# Minibinder designs against a DUF1579 domain-containing protein

The target was a DUF1579 domain-containing protein from Actinomycetes.

Target sequence: MSDHEAPTGAPIPPTPHPTLRELDILEGEWRLEGRDSSGQPFTGSVTRRWLDGGFFLTQETRMDGQPHDGIEYIGYDSATGMLRSMLFSAEGPGPFCPFALEYFWQVEGDNLTIWHGEKGSPALFTGTIDRNAATVQGAWEWPGGGYQVDATRVPNREDQ

Starting binder sequence: MSLFEKVKQFYRHSLRLFKFAIGHGKELMAIKKKLDGKEGEVSIEDLKKILKTLEKFAKKIPPGEQSEKLMKYLKELQKEVEEAS

Predicted structure:
């Protein structure tokens, strides 16, 4: 029945929250193929790696033919019980976004949802993860815009 | 700060929000190339065209406080460029 333990004297080393394991399927290098709201195709890539320690998944997105992107850190936010991320632009902060773009992530079974700014935002990504095919099919949507994107994991070269 | 520098800084500080305008990467790169170059090679008329293109992209980003602040600044900068021509 005890919900809490009193502190003892030696700190307990932190460990990554179990919810972060929902992101394991997303790690690695991914090829992007998509279409904008006008039906024009685009391509790109995403590289995701766990930062040493396992508390944050890094994400670097590159759209072919576009300026440099930045880096995003996805972690567990204990205050909300949700996965949360911050995208830091390669151009730095500015007057319209003085620090970073903020997102909230949720994986429920094979469904991936990412809200821009806050949970329930009308600016969101929804996608379906196919774990056997190593794909994610989805779209970003917001009032007045959006795009469709499919991601496919780049196969590793087989050694042994 | 010159109008060229103001437009360059506006582009740089707004770029992450313009990335919501998927499908316009070539236009964004063309603007970047001009703004990374020499100020004397970019006319006031070029700055007007750049800001009009960026206005098109600003209308395609998610609505909210960030987009409202960006649009307000953009319109003020457009007025400054018009007054200089």
């Amino acid at each position: 029945m005890s919900d809490h333990e009193a502190p003892t004297g030696a700190p307990i080393p932190p460990t990554p929250h179990p919810t972060l394991r929902e992101l394991d399927i997303l790690e690695g290098e991914w090829r992007l193929e998509g279409r904008d709201s006008s039906g024009q195709p685009f391509t790109g890539s995403v590289t995701r790696r766990w930062l040493d320690g396992g508390f944050f998944l890094t994400q670097e997105t590159r759209m072919d033919g576009q300026p440099h992107d930045g880096i995003e850190y996805i972690g567990y936010d204990s205050a909300t019980g949700m996965l949360r991320s911050m995208l830091f632009s390669a151009e730095g902060p500015g007057p319209f976004c003085p620090f970073a773009l903020e997102y909230f992530w949720q994986v429920e079974g094979d469904n991936l949802t990412i809200w821009h700014g806050e949970k329930g935002s009308p600016a969101l990504f929804t996608g379906t993860i196919d774990r056997n095919a190593a794909t994610v099919q989805g779209a970003w949507e917001w009032p007045g815009g959006g795009y469709q994107v499919d991601a496919t994991r780049v196969p590793n070269r087989e050694d042994q | 700060m010159s109008l060229f520098e103001k437009v360059k800084q506006f582009y740089r500080h707004s770029l992450r929000l313009f990335k919501f305008a998927i499908g316009h990467g070539k236009e964004l790169m063309a603007i970047k190339k001009k703004l990374d170059g020499k100020e004397g090679e970019v006319s006031i008329e070029d700055l007007k065209k750049i800001l009009k293109t960026l206005e098109k992209f600003a209308k395609k980003i998610p609505p909210g406080e960030q987009s409202e602040k960006l649009m307000k600044y953009l319109k003020e900068l457009q007025k400054e460029v018009e007054e200089a021509s």

All structures and effects on binding described here were computed, not measured.

## Binder position 19 in helix 1

Lys19Arg was predicted to be strongly beneficial. The starting binder could not be placed reliably on the target, whereas this design took up a defined pose, with Arg19 lying against target Leu87 and hydrogen bonding to target Tyr103. Arginine's broad, flat guanidinium group may combine packing and hydrogen bonding here better than lysine's amine. The replacement was carried forward.

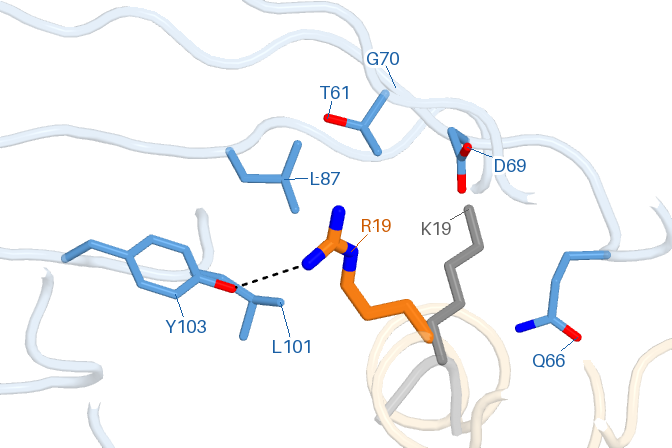
Lys19Arg, with the old side chain in gray, the new one in orange and target residues, including Asp69, Leu87 and Tyr103, in blue. Only one of the repeated predictions is pictured each time, with dashes for its possible hydrogen bonds; the discussion ignores those that don't recur across predictions.

With Arg19Ala, the design was expected to be a much weaker binder than the best design so far. Its placement became uncertain, probably because a methyl group can neither reach target Leu87 nor donate a hydrogen bond to target Tyr103.

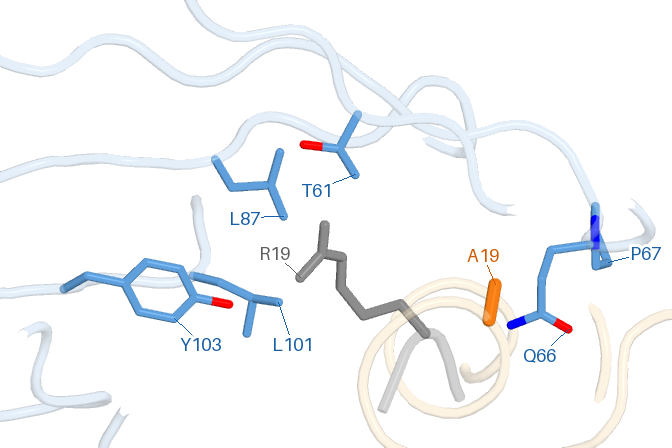
Arg19Ala laid onto the earlier design's pose, near target Leu87, Leu101 and Tyr103.

## Binder helices 2 and 4

Gly25His, in helix 2, was predicted to be strongly deleterious. Glycine had only grazed target loop residues Gly65 and Gln66, and histidine left no dependable model of the complex. There may be too little room for a ring beside this loop.

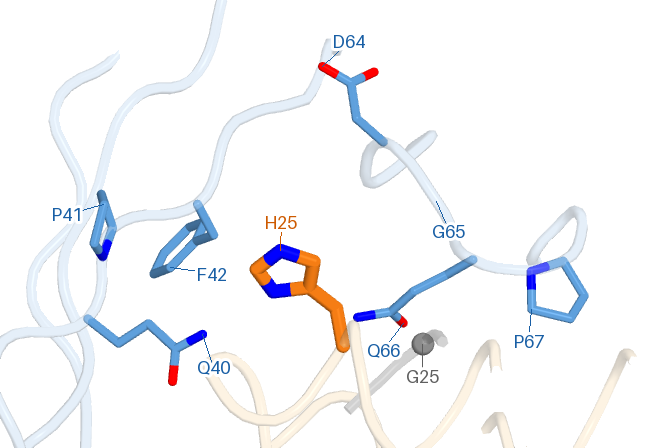
Gly25His beside target Asp64, Gly65, Gln66 and Pro67.

A much weaker binder was also expected from Leu70Tyr, in helix 4. Leucine had rested against target Phe96, but the tyrosine design had no well-defined binding mode. The larger, polar-tipped ring may have fitted this hydrophobic contact poorly.

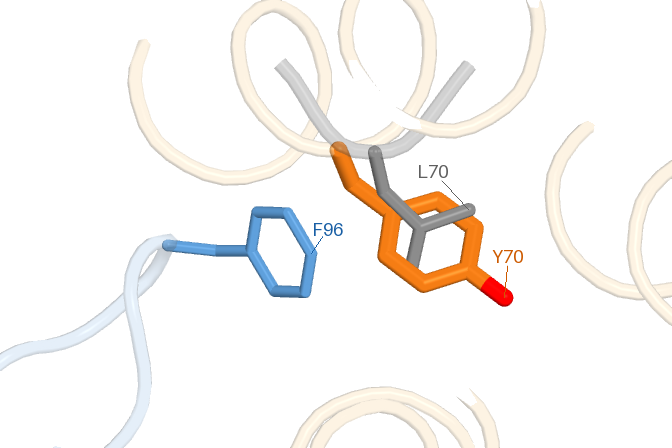
Leu70Tyr next to target Phe96.

## Binder helix 1 and the loops

Leu15Phe was predicted to be deleterious. From helix 1, leucine had touched target Pro67 and Glu91, while phenylalanine kept only Pro67. Binder Arg16 traded its hydrogen bond to target Gly92 and packing on Cys97 for contacts with Asp69, and binder Lys32 reached target Pro67. Binder Arg19 lost its bond to target Tyr103, suggesting that the ring disturbed the seating of the helix.

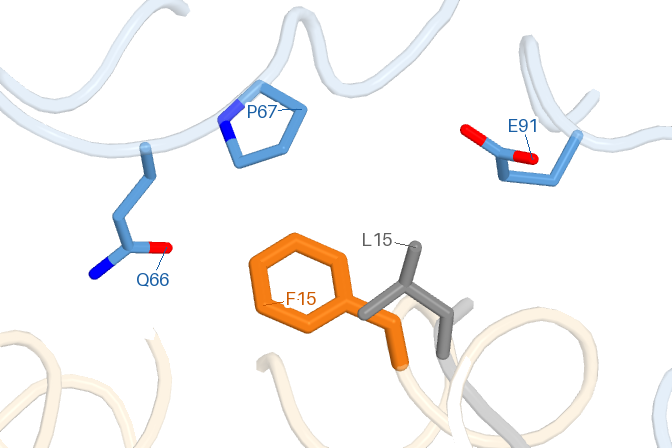
Leu15Phe with target Gln66, Pro67 and Glu91.

The Ala21Gln design was expected to be a far weaker binder. Alanine, in the loop after helix 1, had made only glancing contact with target Gln66, and with glutamine the binder could not be docked reliably. A small residue may suit this turn, although so slight a contact explains little.

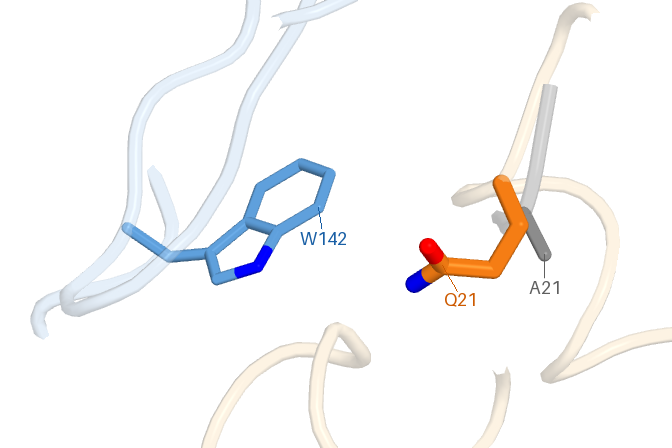
Ala21Gln with target Trp142.

Arg19Val was predicted to be deleterious. Valine leaned on target His68, giving up arginine's packing on target Leu87 and hydrogen bond to Tyr103. Taken with lysine and alanine, this suggested that the site rewards arginine's particular reach and hydrogen-bonding geometry over positive charge or nonpolar surface alone.

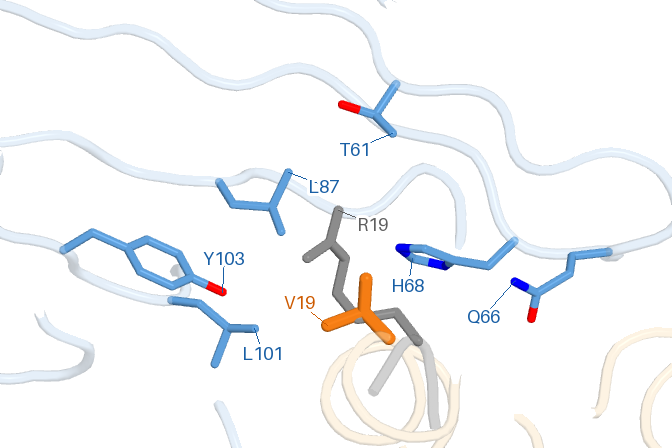
Arg19Val among target His68, Leu87 and Tyr103.

For Pro62Asn, the prediction was strongly deleterious. Proline, in the loop between helices 3 and 4, had nestled against target Ala123 and Trp142, and the asparagine design had no trustworthy pose. The replacement probably removed both a nonpolar surface for the tryptophan and a restraint on the loop's backbone.

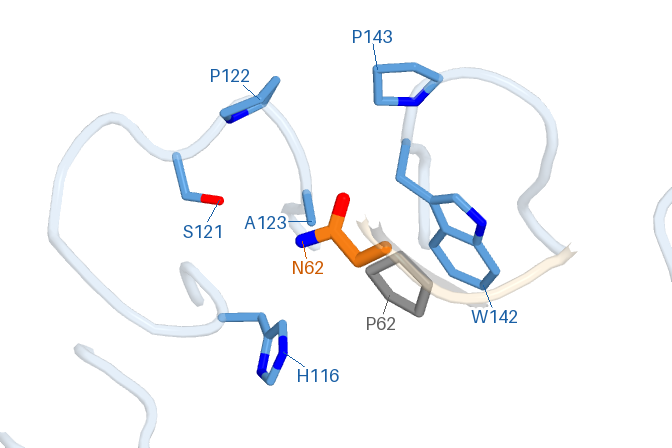
Pro62Asn laid onto the earlier design's pose, near target His116, Ala123 and Trp142.

Ile22Leu was expected to give a weaker binder. At this loop position, leucine retained isoleucine's contacts with target Phe42, Met63 and Tyr147 but missed Asp36. Binder Met29 gained target Gln66, yet the Arg19 bond to target Tyr103 disappeared, as did the packing of binder Phe20 on target His116 and binder Pro63 on target Trp142. Moving the side-chain branch apparently affected the fit well beyond this hydrophobic patch.

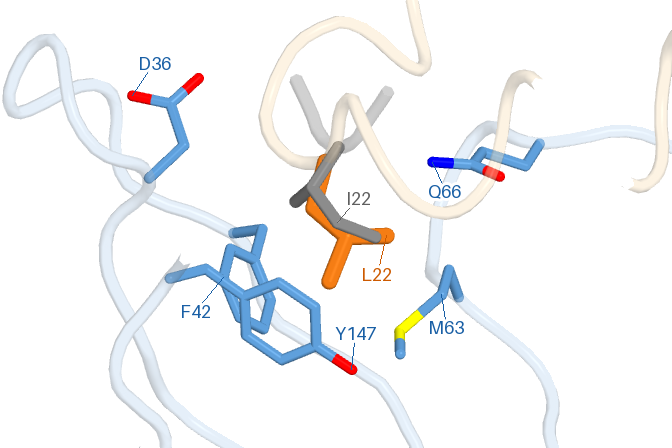
Ile22Leu with target Asp36, Phe42, Met63 and Tyr147.

## Binder helices 2, 3 and 4

Leu70Ile was predicted to be strongly deleterious. Isoleucine still met target Phe96, but binder His13 no longer did, and hydrogen bonds from binder Arg16 to target Gly92 and binder Arg19 to target Tyr103 were lost. New packing of binder Arg16 on target Leu87 and binder Gln66 on target Pro98 did not appear to compensate. As with tyrosine, departing from leucine's shape seemed costly.

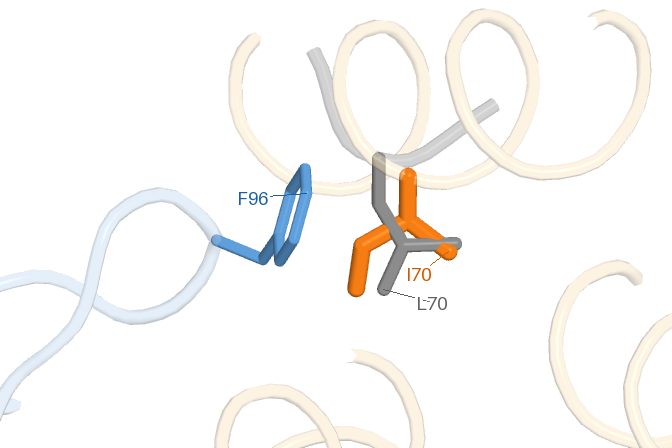
Leu70Ile next to target Phe96.

Phe57Ile, in helix 3, was expected to make a much stronger binder. Neither residue held a steady contact with the target, and the loss of packing between binder Pro63 and target Trp142 did not explain the gain. Isoleucine might improve how the binder's own helices fit together. It joined Arg19 in the best design so far.

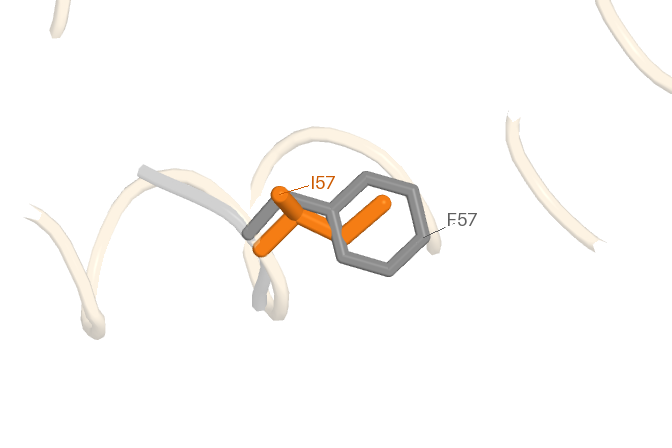
Phe57Ile, with no target residue close enough to be drawn.

Against that new baseline, Leu28Met in helix 2 was predicted to be deleterious. Both side chains lay against target Pro67, so the contacts gave no clear reason. The more flexible methionine may cost more to hold in place.

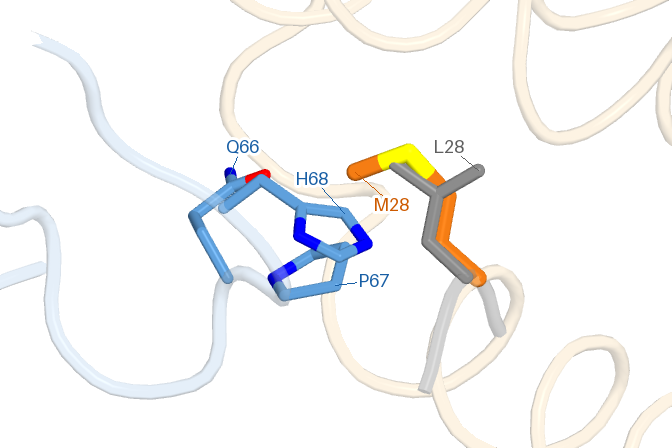
Leu28Met beside target Gln66, Pro67 and His68.

## The target-facing side of binder helix 1

His13Tyr was predicted to be roughly neutral. Tyrosine covered the same target loop residues as histidine, namely Gly94, Pro95 and Phe96, suggesting that either flat ring can serve on this surface. Histidine was retained.

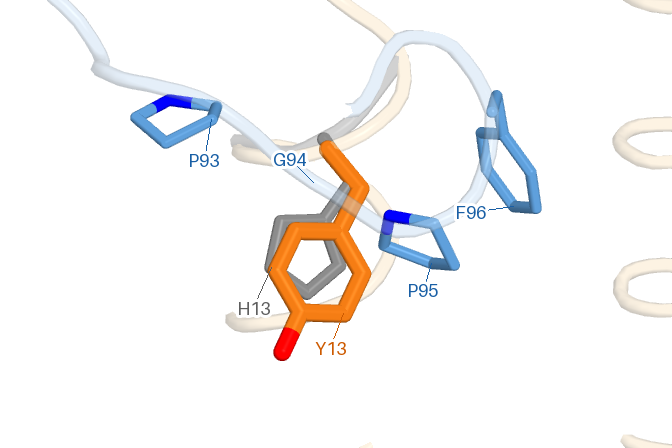
His13Tyr with target Pro93, Gly94, Pro95 and Phe96.

The prediction for Arg16Val was beneficial. Arginine had hydrogen bonded to the target backbone at Gly92, Cys97 and Phe99. Valine gave up those bonds, kept the packing on target Ser89 and Cys97, and added Leu101. Hydrogen bonds also appeared between the binder's Gly23 backbone and target Gln66, and between binder Lys69 and the target's Pro95 backbone. A compact hydrophobic group may suit this spot better than a long charged one that must shed water. The replacement was carried forward.

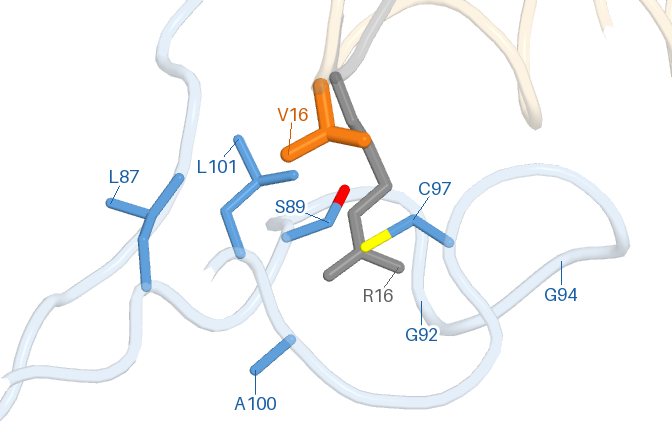
Arg16Val among target Ser89, Gly92, Cys97 and Leu101.

The Phe20Trp design was expected to bind about as well as the best design so far. Tryptophan kept phenylalanine's contacts with target Tyr103, His116 and Trp142 and extended to Ala123 and Trp140. Binder Gln66 gained a hydrogen bond to target His116, while binder Lys69 lost its bond to target Pro95. These changes may have offset one another, and phenylalanine stayed.

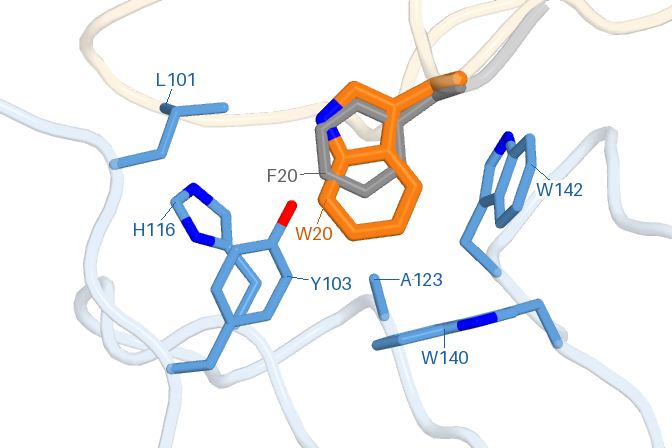
Phe20Trp with target Tyr103, His116, Ala123, Trp140 and Trp142.

Phe20Val was expected to yield a weaker binder. Valine still touched target Trp142 but fell short of Tyr103 and His116, and the bond between binder Gly23 and target Gln66 was lost. Since tryptophan was tolerated, this aromatic pocket appeared to need a large ring to fill it.

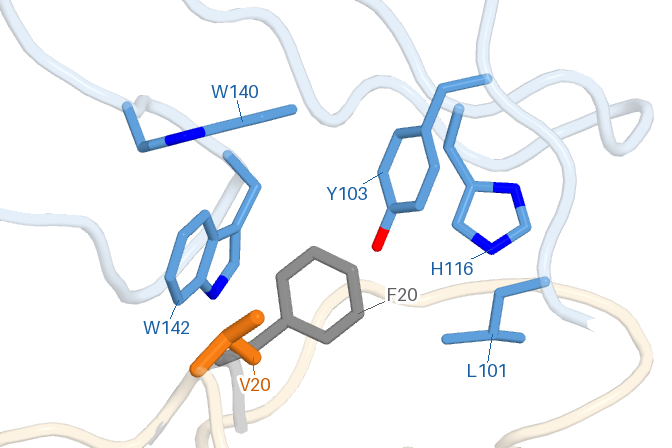
Phe20Val with target Tyr103, His116 and Trp142.

## The interface as a whole

The best design overall was Arg16Val + Lys19Arg + Phe57Ile. It had a confidently modelled interface and was expected to be a much stronger binder than the starting design.

Final binder sequence: MSLFEKVKQFYRHSLVLFRFAIGHGKELMAIKKKLDGKEGEVSIEDLKKILKTLEKIAKKIPPGEQSEKLMKYLKELQKEVEEAS

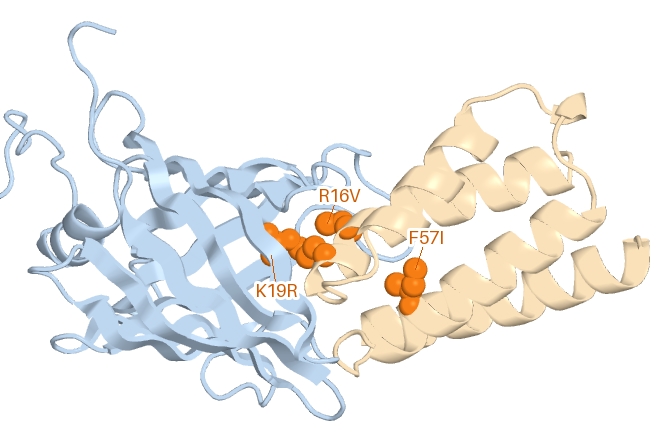
The final complex, with the target in pale blue, the binder in pale orange and the side chains that differ from the start as orange spheres.

The predictions favored an interface built around binder helix 1. Position 19 called for arginine, which in the final design packed on target Leu87, hydrogen bonded to Tyr103 and formed a salt bridge with Asp69. Around it, the preferred binder residues were leucine at 15, a compact hydrophobic valine at 16, and phenylalanine or tryptophan at 20 for the target's aromatic pocket. Histidine and tyrosine served about equally at 13.

Elsewhere in the binder, the predictions favored closely fitting nonpolar side chains: Ile22 against target Phe42, Met63 and Tyr147, Leu28 against target Pro67, Pro62 against target Trp142, and Leu70 against target Phe96. Isoleucine was strongly preferred to phenylalanine at 57 despite having no steady target contact. The predictions argued against enlarging binder Leu15, Ala21, Gly25 or Leu70, shortening Arg19 or Phe20, and exchanging Pro62 for a polar asparagine. Even conservative hydrophobic replacements at binder positions 22, 28 and 70 were expected to weaken binding.